User: Which surface does this nanobody cover on its target, an HPt domain-containing protein from Kordiimonas sediminis?

Target: MLDLRQSATVQQLISDVGEDAFLMLSEALIAEIQNAQQSLPRYLADKDWHMLEVDAHAMKSAARSFGAEALADACLDLEKYGQSSGTDGDAKAILNTFDTAAVETLNAIKKL

Starting nanobody: EVQLVESGGGLVQAGGSLRLSCVASGITYRPDFMAWYRQPPGNERDWVATILIAGAGPADSVKGRFTVSRDNAKNTLYLQMNSLEPEDTATYYCWDLDTRIWGQGTLVTVSS

Model: The site is a helical surface that mixes hydrophobic, polar and charged side chains. All structures and binding effects here are computed predictions, not measurements. Residues are numbered sequentially along each chain, without an antibody numbering scheme.

User: What happens with the binder edits Leu52 to Asn in CDR2, plus Leu97 to Val and Arg100 to Gly in CDR3?

Model: Together they are predicted to impair binding. Neither the start nor this mutant has a reliable placement on the target, so contacts cannot explain why. The start remains the current lead.

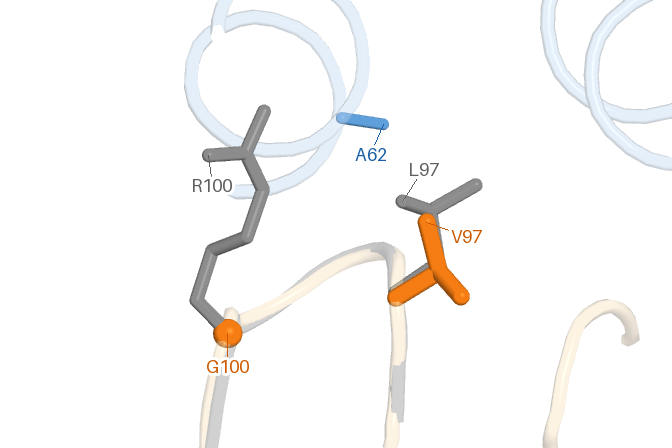
Arg100 to Gly and Leu97 to Val near target Ala62, with the old binder laid onto the new pose, old side chains gray, new ones orange and target residues blue. In every panel, a dashed line is a polar contact in that particular model; some don't hold up in repeat predictions, and the text doesn't count them.

User: What about Tyr29 to Asn in CDR1, with Leu52 to Gly?

Model: This mutant is inferior by the score and is dropped. It gives up two large side chains, but its position is too uncertain to link that to the result.

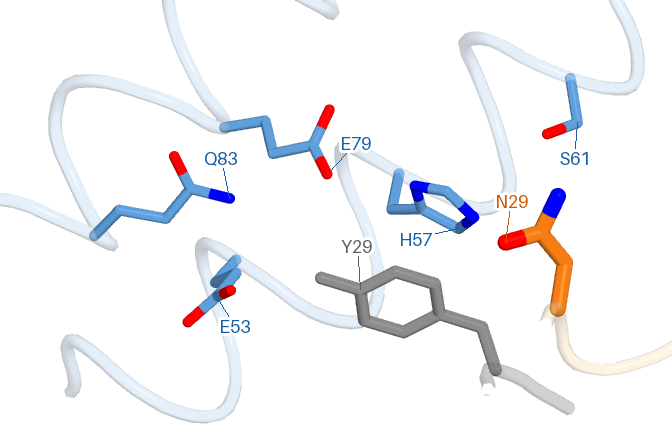
Tyr29 to Asn, with target Glu53, His57 and Glu79.

User: And Asp98 to Pro in CDR3?

Model: Predicted binding is essentially unchanged. Proline removes a charge and restricts the backbone, yet no dependable binding mode emerges, and the start stays.

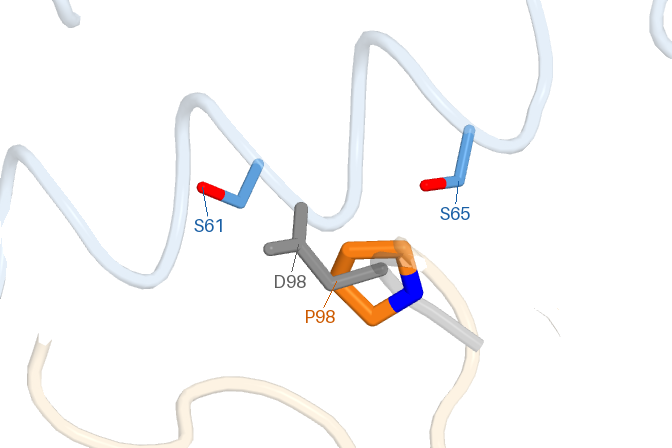
Asp98 to Pro, with target Ser61 and Ser65.

User: How does Ile53 to Asn in CDR2 fare?

Model: It is about level with the start by the score. The polar replacement leaves the docking unresolved and is not kept.

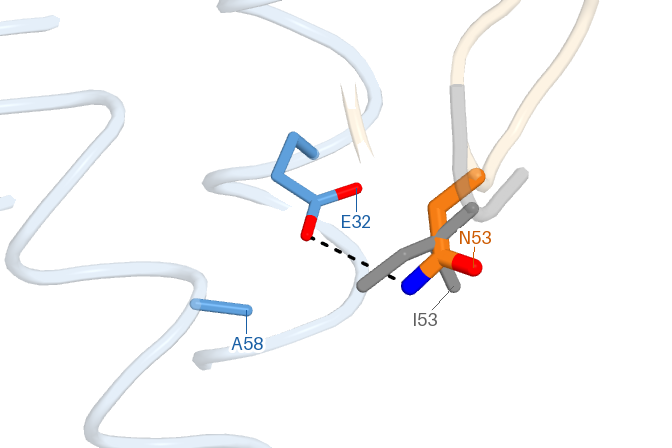
Ile53 to Asn, with target Glu32 and Ala58.

User: Suppose Asp32 to Ile in CDR1 comes with Trp95 to Leu and Arg100 to Leu in CDR3?

Model: That combination is predicted to impair binding, so it is set aside. There is still no trustworthy interface from which to read a cause.

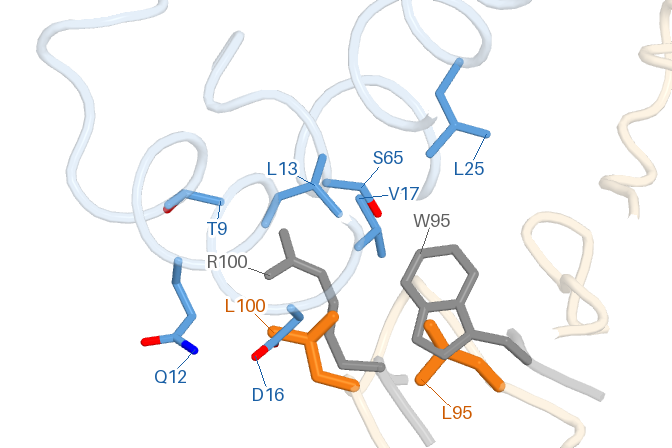
Arg100 to Leu and Trp95 to Leu, with target Thr9, Leu13, Asp16 and Val17.

User: What of Tyr29 to Phe, Asp32 to Gly and Ile53 to Phe?

Model: They make little difference to the score. The placement remains uncertain, and the start is still the current lead.

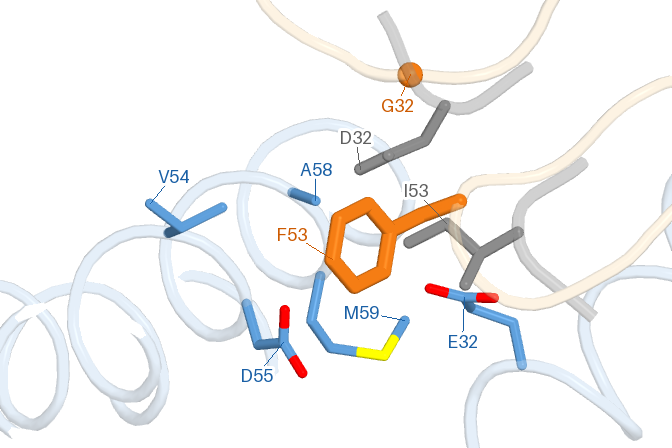
Ile53 to Phe and Asp32 to Gly, with target Glu32, Val54 and Ala58.

User: And Asp32 to Tyr with Ile53 to Gly?

Model: This pair is predicted to improve binding, and the mutant becomes the current lead. The nanobody now has a credible placement. Its Tyr32 hydrogen-bonds to target Glu32 and rests against that residue, Ala58 and Ala62, while its Gly53 only grazes the same glutamate. Removing the aspartate may relieve charge repulsion, and glycine may make room, but their contributions cannot be separated.

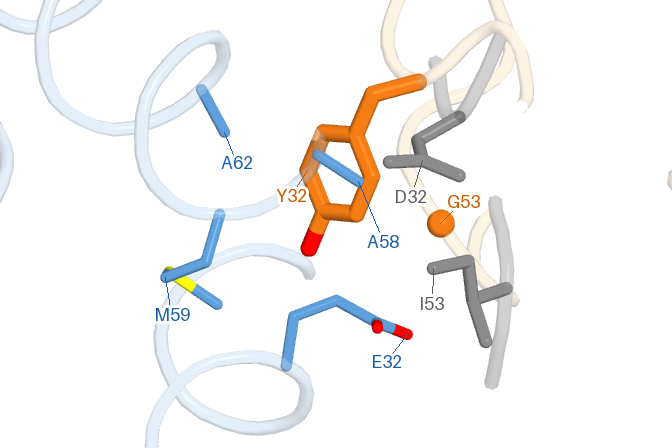
Asp32 to Tyr and Ile53 to Gly, with target Glu32, Ala58 and Ala62.

User: From there, what do Tyr29 to Arg and Trp95 to Tyr do?

Model: Predicted binding stays about the same, and neither is kept. Binder residue 29 lies against target His57 either way. Trp95 only skims target Asp16 and Val17, whereas Tyr95 meets Asp16 and hydrogen-bonds to it. Binder Phe33 gains target Ser65 and Phe66 as binder Leu97 loses its hold on Ser65. A new hydrogen bond need not bring a net gain.

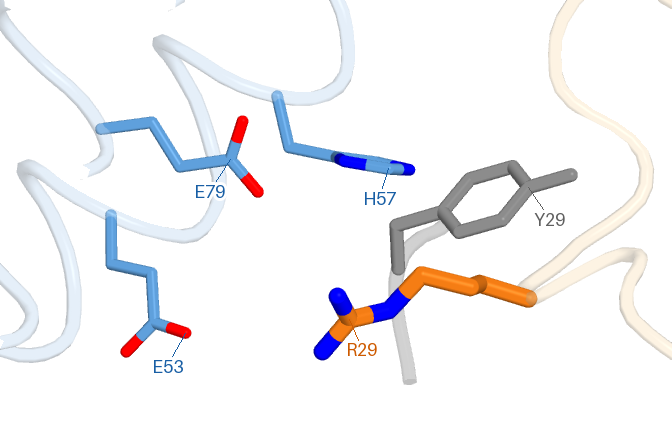
Tyr29 to Arg, with target Glu53, His57 and Glu79.

User: How about Gly55 to Thr and Gly57 to Val, both in CDR2?

Model: The mutant is far superior by the score and takes over as the current lead. Gly55 had only a glancing contact with target Glu32, and Gly57 with Met24. Now Thr55 sits against target Ala28, and Val57 covers target Ala21, Met24 and Leu25, plausibly burying a hydrophobic patch that glycine leaves open.

Elsewhere, binder Phe33 trades target Leu25 for Ser65 and Phe66, and framework Tyr37 gains a hydrogen bond to target Asp16. Binder Ala54 loses its backbone hydrogen bond to target Glu32, and Leu97 its packing with target Ser65.

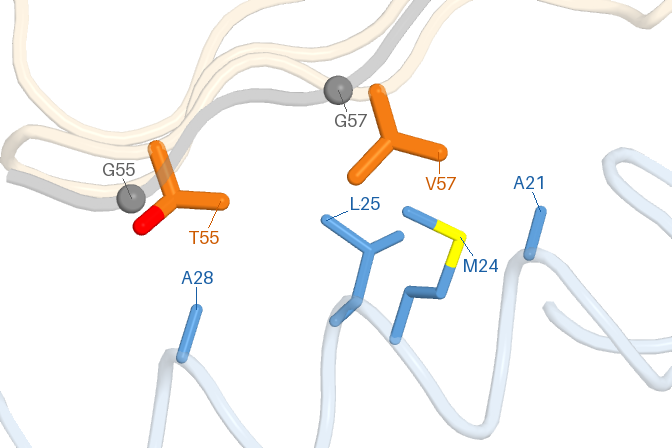
Gly57 to Val and Gly55 to Thr, with target Ala21, Met24, Leu25 and Ala28.

User: What follows from Arg30 to Tyr in CDR1, with Ala54 to Val and Val57 to Ser in CDR2?

Model: They are predicted to impair binding severely and are discarded. Arg30's salt bridge to target Asp55 disappears, and Tyr30 finds no lasting partner. Binder residue 54 still just brushes target Glu32, while Ser57 keeps only Met24 of the target patch.

The pose also shifts. Binder Tyr29 loses target Glu53 and Glu79, and binder Phe33 swaps target Ser65 for Leu25, while binder Trp47 and Leu97 pick up target Met24 and Ser65, respectively. A small polar serine on a hydrophobic patch is a plausible cause, though it is not isolated.

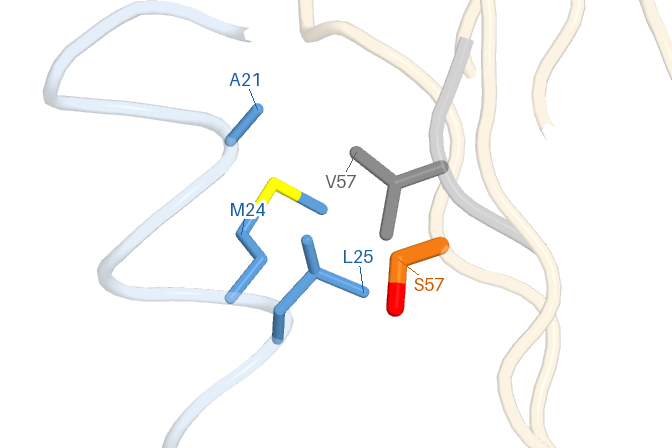
Val57 to Ser, with target Ala21, Met24 and Leu25.

User: What does Thr55 to Gly do alone?

Model: This reversion is far inferior by the score, so threonine stays. The contact with target Ala28 vanishes, and binder Tyr29 loses target Glu53 and Glu79, although binder Leu97 regains target Ser65. Threonine clearly matters to the prediction, perhaps by covering Ala28 or by making the loop less flexible.

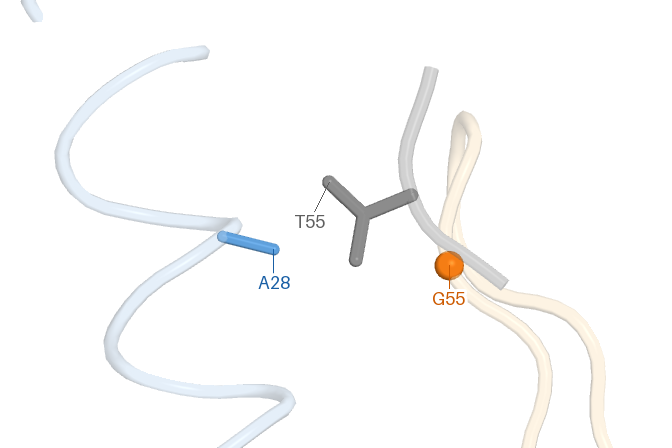
Thr55 to Gly, with target Ala28.

User: And Leu97 to Val by itself?

Model: It is predicted to improve binding and joins the current lead. Both side chains scarcely reach target Ser65, so local contacts do not explain the gain. Binder Arg30 gains contact with target Val54, while binder Tyr29 again loses target Glu53 and Glu79. Those Tyr29 contacts therefore look dispensable, and probably do not account for the previous setback.

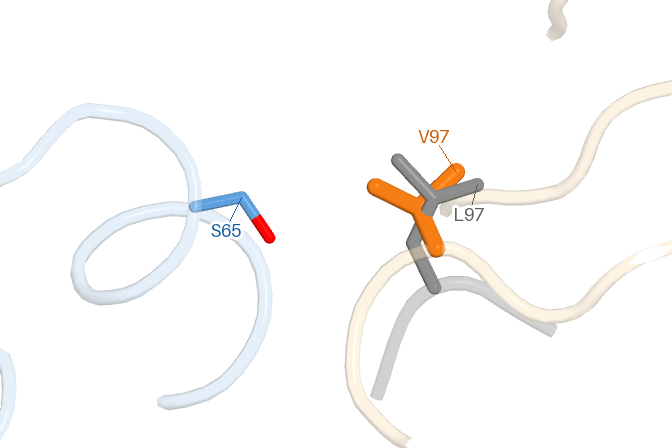
Leu97 to Val, with target Ser65.

User: What about Arg30 to Tyr, Tyr32 to Ile and Ala54 to Val?

Model: By the score this mutant is superior, and it becomes the current lead. Where Arg30 leaned on target Val54, Tyr30 spans Val54 and Ala58 and hydrogen-bonds to Asp55. Ile32 gives up the hydrogen bond to target Glu32 but still lies against it and Ala58, adding Ala62. Binder residue 54 remains at the fringe of target Glu32. Binder Phe33 exchanges target Ala62 for Leu13 and Leu25, and binder Arg100 gains a hydrogen bond to target Thr9.

Broader nonpolar contact may explain the gain. Each of these edits appeared earlier in a losing mutant, so a combination's result is no verdict on its parts.

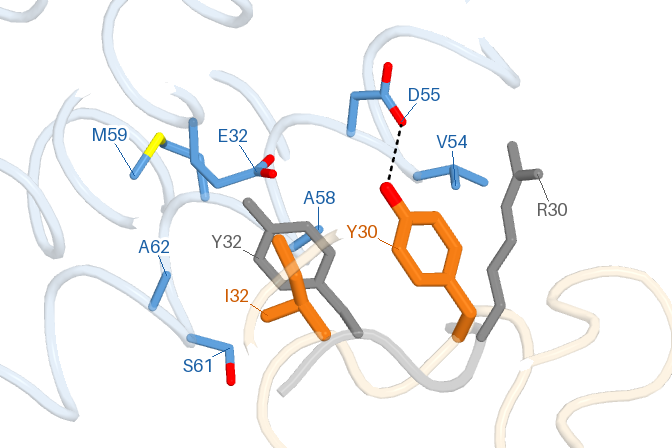
Tyr32 to Ile and Arg30 to Tyr, with target Glu32, Val54, Asp55, Ala58 and Ala62.

User: How does Leu52 to Pro compare?

Model: It is predicted to impair binding greatly, and leucine is retained. Leu52 nestles among target Leu25, Ala28, Leu29 and Phe66, whereas the proline mutant cannot be placed reliably. Proline has less reach and may distort the loop. The earlier losses involving asparagine and glycine here also fit a need for hydrophobic bulk, though other edits accompanied them.

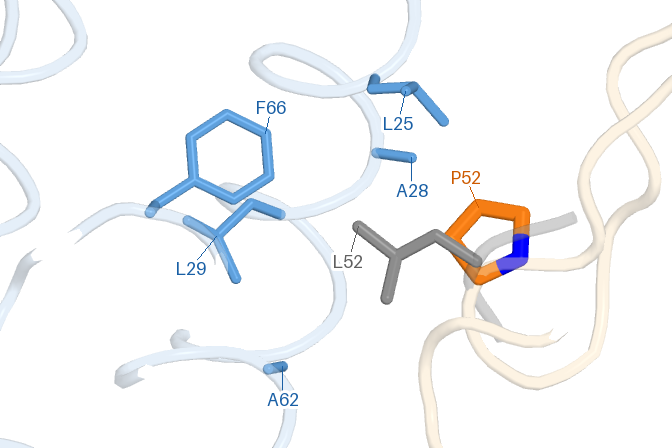
Leu52 to Pro, with target Leu25, Ala28, Leu29 and Phe66.

User: And Gly53 to Val with Val97 to Gln?

Model: That mutant is far inferior by the score, leaving the current lead in place. Two marginal contacts become closer, Val53 with target Glu32 and Gln97 with target Ser65, but binder Ile32 loses that glutamate. Valine might crowd its neighbour, or glutamine might be costly to bury; the contacts do not settle it.

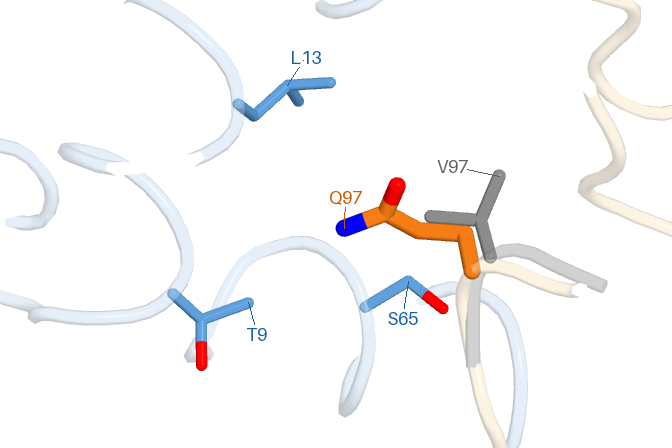
Val97 to Gln, with target Thr9, Leu13 and Ser65.

User: What happens with Ile32 to Val and Phe33 to Asn in CDR1?

Model: These edits are predicted to impair binding sharply and are not adopted. Val32 keeps target Ala58 but loses Glu32 and Ala62. Asn33 offers a hydrogen bond to target Ser65 in place of a ring lying across Leu13, Leu25, Ser65 and Phe66. Binder Arg100 also loses its bond to target Thr9. Reduced hydrophobic burial is the likely reason, with each edit's share unknown.

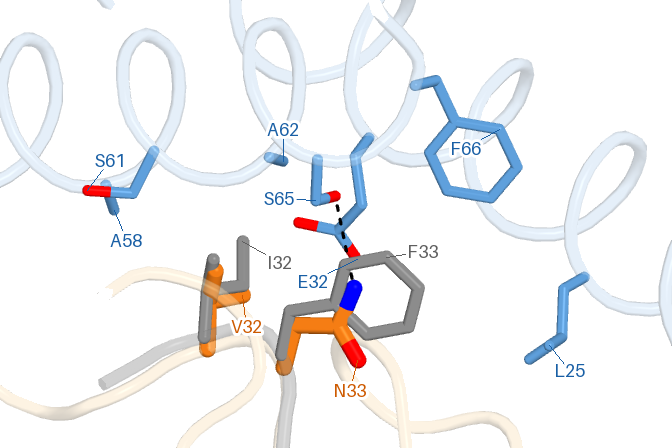
Ile32 to Val and Phe33 to Asn, with target Leu25, Glu32, Ala58, Ser65 and Phe66.

User: Which design is best overall?

Model: The current lead, which is far superior to the start by the score and has a confidently predicted interface. It carries Arg30 to Tyr, Asp32 to Ile, Ile53 to Gly, Ala54 to Val, Gly55 to Thr, Gly57 to Val and Leu97 to Val.

Final nanobody: EVQLVESGGGLVQAGGSLRLSCVASGITYYPIFMAWYRQPPGNERDWVATILGVTAVPADSVKGRFTVSRDNAKNTLYLQMNSLEPEDTATYYCWDVDTRIWGQGTLVTVSS

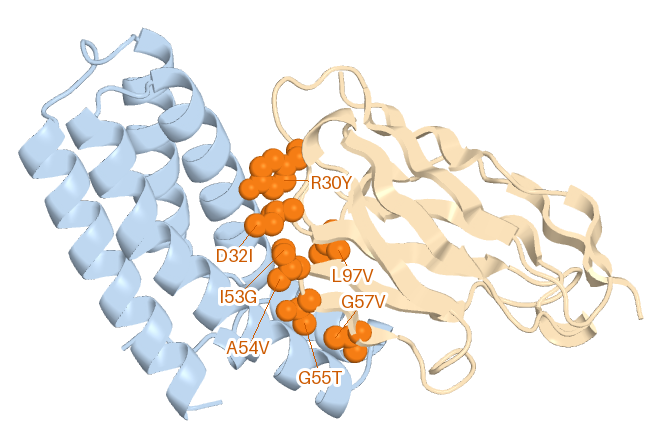
The whole final complex, with the target pale blue, the binder pale orange and side chains that differ from the start as orange spheres.

User: So what does this target want from a binder?

Model: The predictions favor hydrophobic coverage of its helices. Binder Leu52 and Phe33 supply bulk around target Leu25 and Phe66. Branched Thr55 and Val57 cover the strip from target Ala21 to Ala28, supported by binder Trp47 and Thr50. Near target Ala58, the favored binder has tyrosine at 30 and a sizeable uncharged residue at 32.

Polar partners complete the modelled interface: binder Tyr29, Tyr30, Tyr37 and Arg100 hydrogen-bond to target His57, Asp55, Asp16 and Thr9, respectively, while binder Asp98 hydrogen-bonds to target Ser61 and forms a salt bridge with Arg64.

On the binder, the predictions prefer valine to leucine at 97 and argue against proline at 52 or glycine at 55. More tentatively, since the evidence comes from combined edits, they favor keeping 53 small and avoiding small polar side chains at 33 and 57.